Amino acid swaps in a nanobody against a GatB/YqeY domain

The target was a GatB/YqeY domain-containing protein from Bacillota, and the sequence used may be just one domain of it. The site was a largely helical surface with adjoining loop residues, offering both greasy and polar side chains.

Target sequence: MDIEKITGELERSGKADKLRELADSEDCRALGAMLDAATVAKAVASGDSSAIGGILRQVLSTEEGKRVAQKINEAMK

Starting nanobody: QVQLQESGGGSVQAGGSLKLSCAASGRSLSEYTMGWFRQAPGQDREFVATILRGGVTFYADSVKGRFTISRDNAKNTGYLQMNSLKPEDTAVYYCAASRLLVTTRAENFDYWGQGTQVTVSS

Predicted complex (target, then binder):
Amino acid sequence: MDIEKITGELERSGKADKLRELADSEDCRALGAMLDAATVAKAVASGDSSAIGGILRQVLSTEEGKRVAQKINEAMK
Amino acid sequence: QVQLQESGGGSVQAGGSLKLSCAASGRSLSEYTMGWFRQAPGQDREFVATILRGGVTFYADSVKGRFTISRDNAKNTGYLQMNSLKPEDTAVYYCAASRLLVTTRAENFDYWGQGTQVTVSS
């Protein structure tokens, strides 16, 4: 809903630079190659929390996904 | 190098049920996203259902509530339970496997069975 509010909070906290660097990483490109963006977008748009949770579990089962999740967690501290 | 073989197709009257099986060999189905697609004469191959490695399922709107995709990793076999069948469900049904974590599009499936005919008469 409030993407501008979330983006503004990330900029004020200094976390946006870290997240932008992560988005350009080899790990994020590898994850993108494993995912069908249209299918993921449909699950998100439908609000299907079971589907979203299942997708996240599968992403976290990969080494790339674990590294990205860890980096996101560190950036959000 | 997973090999897939469908079975369970046949003829049934409208309102009836069939259960398709997709036996995998060479590799474990647990390594893949599995899907079912169908193709009627003169039509493009159409997405029916997919089951992700973690068990999350997606369905085409035309089959939701009537079809159920599942798999039994111990038997290395996927299934499509088809209930309340309609004449428009008549098609060759294909099982397929993908290395992607998530997909519903045929172009993202690398391994395909030979297909099994399902015919639903009115």

Residues are numbered sequentially along each chain, without an antibody numbering scheme. All structures and effects on binding were computed, and none was measured. Each mutant was compared with the reference, the best design up to that point. The first reference was the starting nanobody, which could not be placed on the target with confidence and so had no dependable contacts.

L100F+L101P changed neighbouring leucines in the binder's third binding loop, CDR3. The mutant ranked lower, and its placement remained uncertain. Proline restricts the backbone and removes its hydrogen bond donor, but neither swap could be blamed individually.

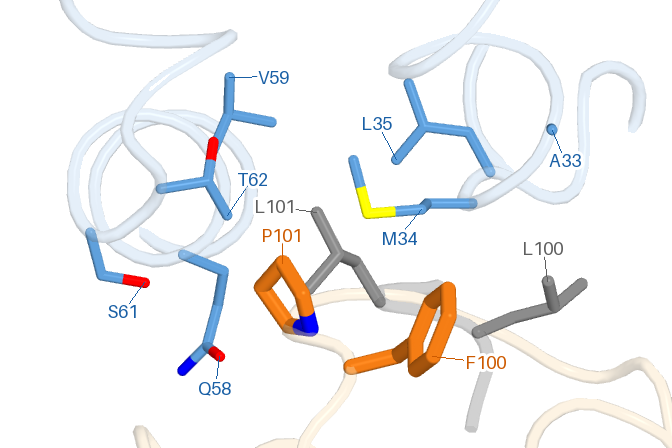
L100F+L101P near target M34, L35, Q58 and T62, with old side chains in gray, new ones in orange and target residues in blue. These views use one predicted model apiece and draw its polar contacts as dashes; the text counts only contacts that most of the models share.

V102S+T103I made one CDR3 position polar and the next hydrophobic, again with no known contacts to lose. It underperformed in silico. No reliable binding geometry emerged to explain why.

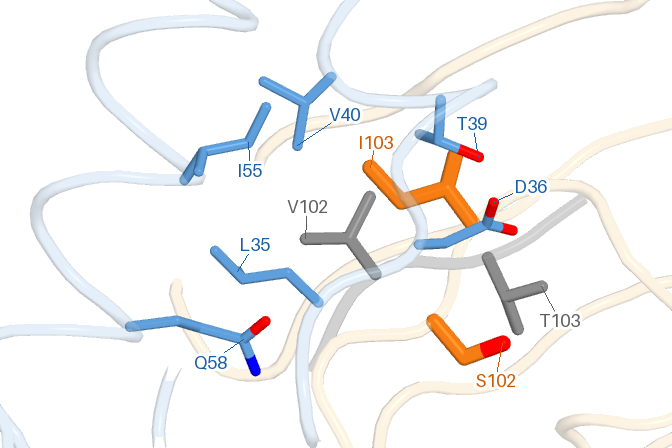
V102S+T103I beside target L35, D36, T39 and I55.

L101F alone put an aromatic ring in place of a leucine whose partners were still undefined. Predicted binding was essentially unchanged, and the complex stayed unresolved.

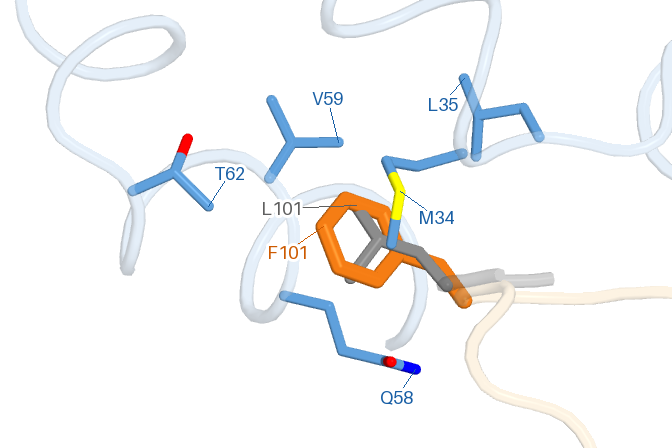
L101F with target M34, L35, Q58, V59 and T62.

T103R replaced a small CDR3 threonine, also without established contacts, with a long, positively charged arginine. This was predicted to weaken binding. The model gave no trustworthy position from which to infer a cause.

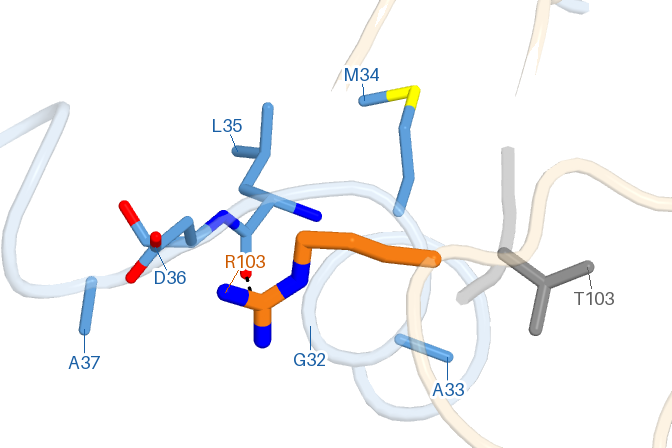
T103R near target M34, L35 and D36, with the old binder laid onto the new pose.

R53G+R105T removed arginines from CDR2 and CDR3, neither with an assigned partner. The mutant outperformed the start in silico and became the reference. It had a defined pose, in which binder T105 hydrogen-bonded to target D36 and binder G53 grazed target Q58. Shedding bulky, charged side chains may have let the loops approach the surface, although the credit could not be divided between the swaps.

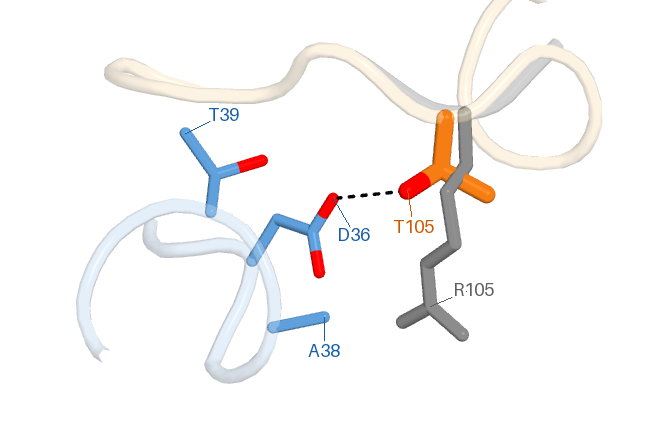
R105T beside target D36, A38 and T39.

V56I+T103N altered CDR2 V56, which rested against target G54, and T103, which lay against target D36 and hydrogen-bonded to it. Predicted binding was weaker, and the pose became unreliable. Either the extra bulk at 56 or the changed polar group at 103 could have been responsible.

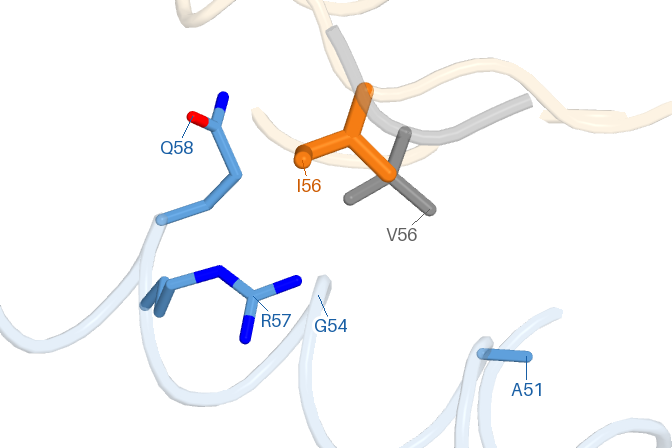
V56I with target A51, G54, R57 and Q58.

L52S+T104S shortened CDR2 L52, which touched target Q58, and CDR3 T104, which touched target T39 and made backbone and side-chain hydrogen bonds to it. The mutant ranked about level with the reference and was not kept. S52 stayed against target Q58 and added a hydrogen bond, while S104 kept the bonds to target T39 but lost the packing. Binder F58 also gained contact with target T39. The gains and losses may have offset each other.

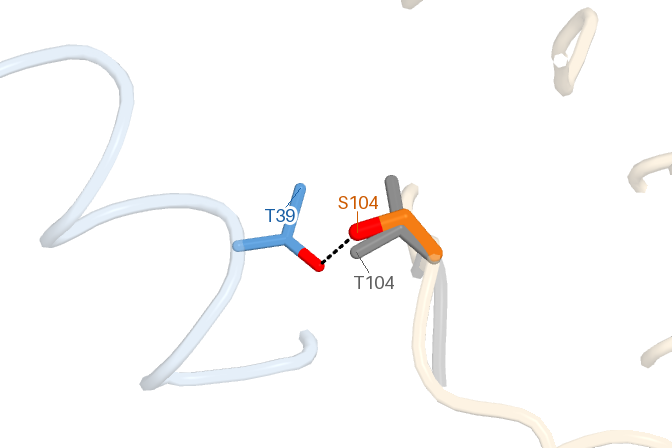
T104S next to target T39.

V56I+T104I enlarged the valine beside target G54 and replaced the threonine bonded to target T39. It ranked lower and could not be docked with confidence. Isoleucine lacks the hydroxyl that serine had preserved at 104, a plausible cost, but V56I had also been part of an earlier losing pair.

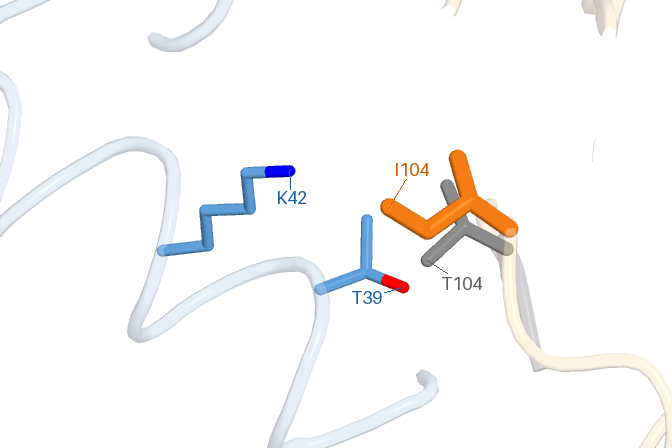
T104I near target T39 and K42.

L101Q changed a leucine that nestled among target M34, L35 and T62 and shared a backbone-to-backbone hydrogen bond with M34. The swap was predicted to weaken binding, and the defined pose was lost. A polar amide probably suited this largely greasy patch poorly.

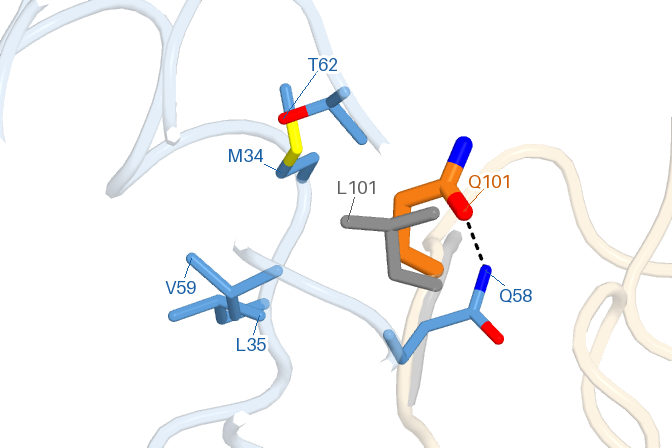
L101Q among target M34, L35, Q58, V59 and T62.

G54D+L100R introduced charges at binder G54, whose backbone hydrogen-bonded to target Q58, and at L100, which leaned on target M34 and D36. Predicted binding was far weaker, with no dependable pose. Aspartate may have restricted the CDR2 turn, or arginine may have spoiled the packing against methionine despite the acid nearby.

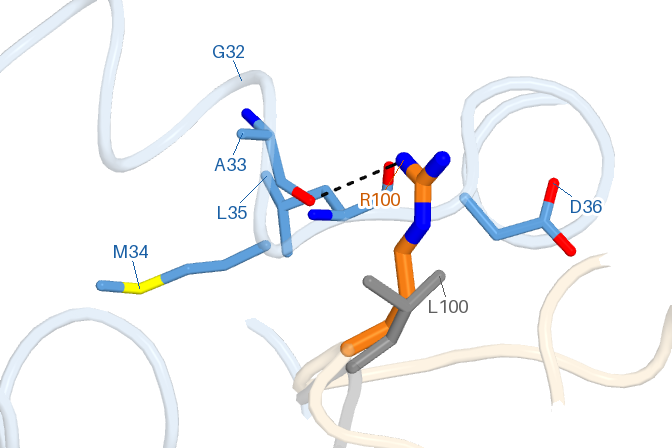
L100R beside target A33, M34, L35 and D36.

G54D+T103I combined the same glycine swap with replacement of the threonine bonded to target D36. This mutant underperformed in silico, and its placement was uncertain. Isoleucine cannot make threonine's side-chain hydrogen bond, though neither swap was tested alone.

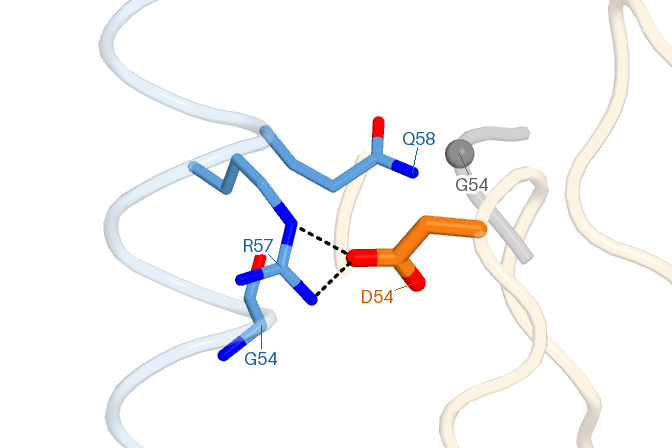
G54D near target G54, R57 and Q58.

L101F was then tested in the current reference, where the leucine sat against target M34, L35 and T62. It ranked far lower and lost the defined pose. The rigid ring probably fitted badly where leucine had fitted well. The same swap may have been neutral earlier because the starting nanobody had no settled interface to disrupt.

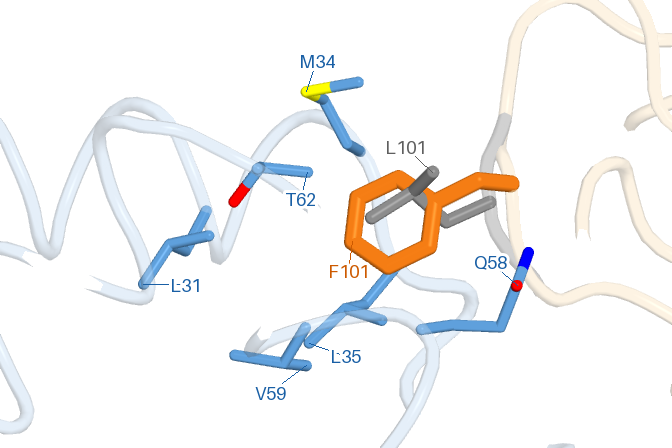
L101F with target L31, M34, L35, V59 and T62.

T33V exchanged a hydroxyl for a methyl group at a CDR1 position that had no consistent contact with the target. Predicted binding was stronger, and the mutant became the reference. V33 made no lasting contact either, so the interface offered no direct explanation. An effect on how the binder's loops were supported was one possibility.

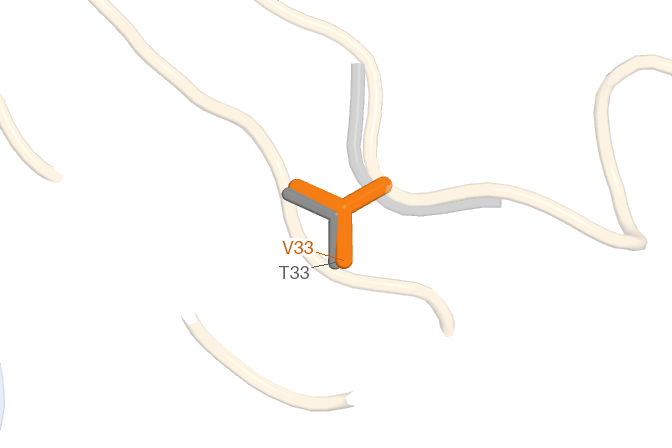
T33V, with no target residue close enough to be drawn.

V102E placed an acid at a valine that touched target L35, T39 and I55 and bonded backbone to backbone with target D36. It underperformed by a wide margin in silico, leaving no credible pose. Burying a charge against leucine and isoleucine, close to another acid, was the likely cost.

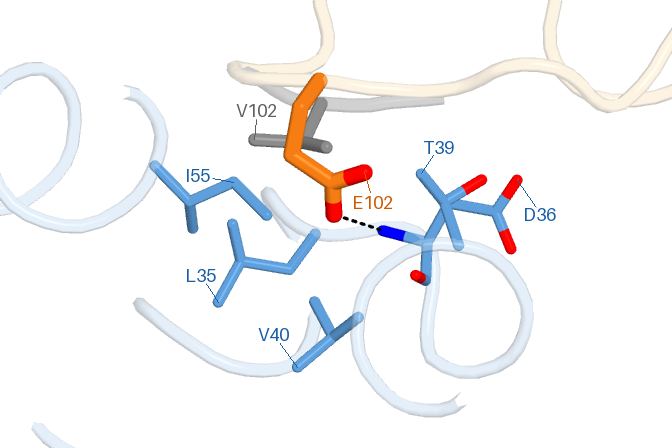
V102E among target L35, D36, T39, V40 and I55.

L101D replaced the leucine that now contacted target M34, L35, Q58, V59 and T62 and retained its backbone bond to M34. The swap was predicted to weaken binding greatly, and the binder could no longer be placed reliably. Short, charged aspartate presumably could neither fill the space nor stay well hydrated in it.

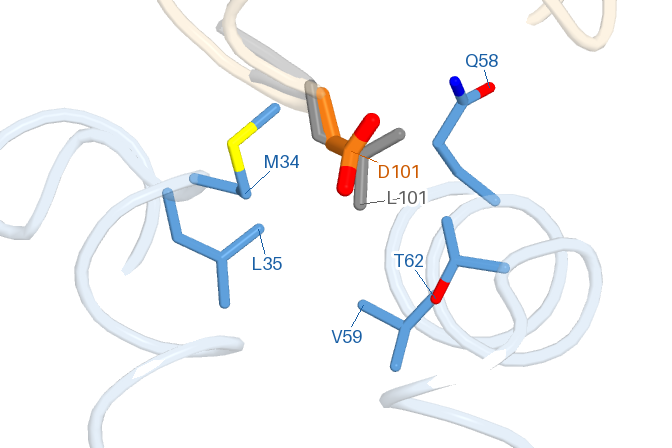
L101D surrounded by target M34, L35, Q58, V59 and T62.

T103N by itself changed the threonine that touched and hydrogen-bonded to target D36. The mutant ranked lower. N103 still touched D36 but no longer bonded to it, and a new contact between binder L100 and target D36 did not make up the difference. Polarity alone seemed insufficient, and the position of the threonine hydroxyl probably mattered.

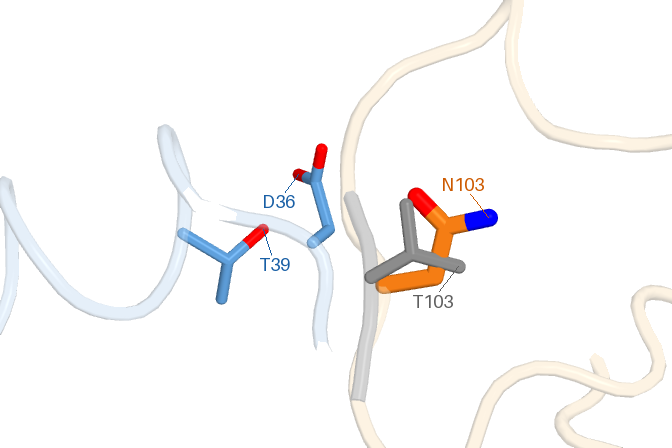
T103N beside target D36 and T39.

L52I+L101D paired a change of branching at the leucine against target Q58 with aspartate at the leucine beside target M34, L35 and V59. Predicted binding was much weaker, and the pose was uncertain. L101D had done similar damage alone, so this said little about L52I.

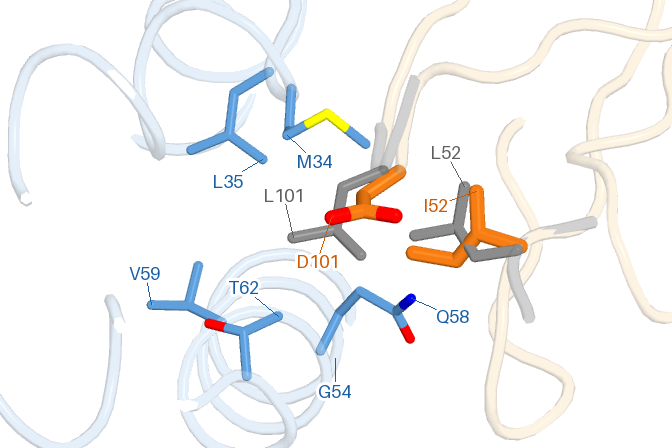
L52I+L101D with target M34, L35, G54, Q58, V59 and T62.

L52I alone moved the branch point of the side chain touching target Q58 closer to the backbone. It far outperformed the reference in silico and took its place. I52 only brushed target G54, I55 and Q58. The backbone hydrogen bond to target Q58 shifted from binder G54 to G53, and V102 lost its contact with target T39. These changes did not readily explain so large a gain, although isoleucine may have favored a better CDR2 conformation. Its earlier pairing with L101D had hidden the benefit.

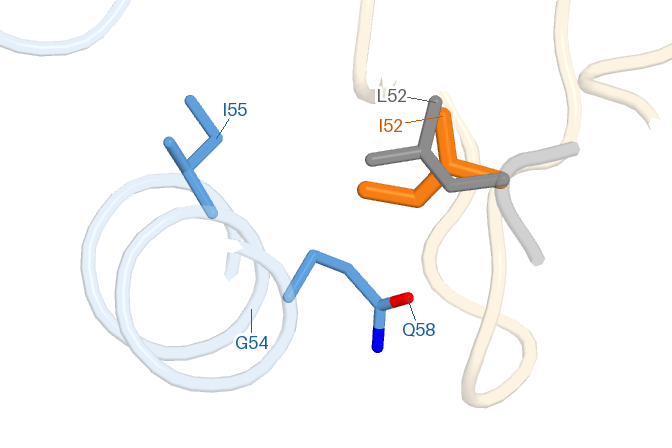
L52I near target G54, I55 and Q58.

G53E added an acidic side chain to the glycine whose backbone now bonded to target Q58. The mutant ranked lower. E53 made only glancing contact with Q58, and the hydrogen bond was gone, which suggested that glycine's small size or flexibility had allowed the close approach.

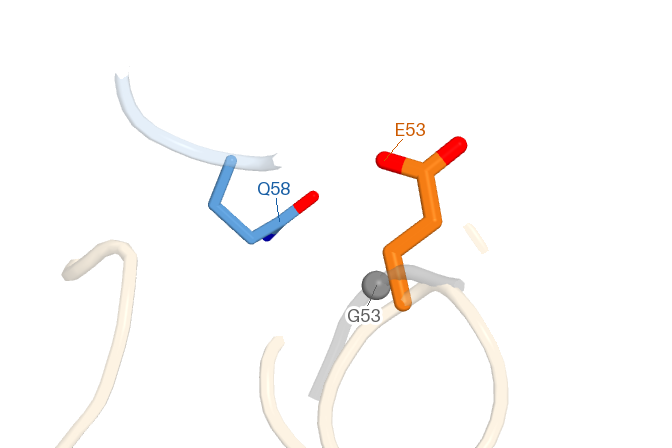
G53E next to target Q58.

The best design overall carried T33V+L52I+R53G+R105T. It ranked far higher than the start, and its predicted interface was moderately confident.

Final nanobody: QVQLQESGGGSVQAGGSLKLSCAASGRSLSEYVMGWFRQAPGQDREFVATIIGGGVTFYADSVKGRFTISRDNAKNTGYLQMNSLKPEDTAVYYCAASRLLVTTTAENFDYWGQGTQVTVSS

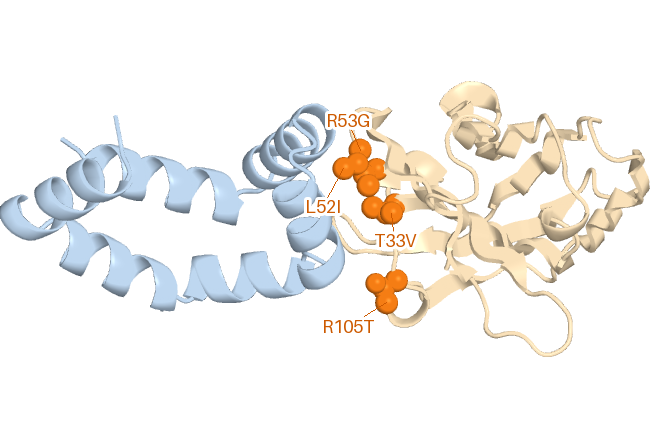
The whole final complex, with the target in pale blue, the binder in pale orange and side chains that differ from the start as orange spheres.

The predictions favored an interface carried mainly by CDR3, with a hydrophobic stretch followed by a polar one. Binder L100, L101 and V102 covered the patch around target M34, L35, I55 and V59, and backbone hydrogen bonds tied L101 to target M34 and V102 to target D36. Binder T103, T104, T105 and N108 all hydrogen-bonded to target D36, and T104 also bonded to target T39. This region appeared to suit small, neutral polar side chains, particularly hydroxyls. In CDR2, the binder's G53 backbone met target Q58, and binder F58 lay against target T39, A51 and I55. Isoleucine at binder 52 and valine at binder 33 were favored despite little or no direct contact.

The predictions disfavored charged, polar or aromatic replacements for binder L101, an acid at 102 or 53, and asparagine or arginine at 103. Swaps at binder 54, 56 and 100 lost only in pairs, so the case against them was less certain.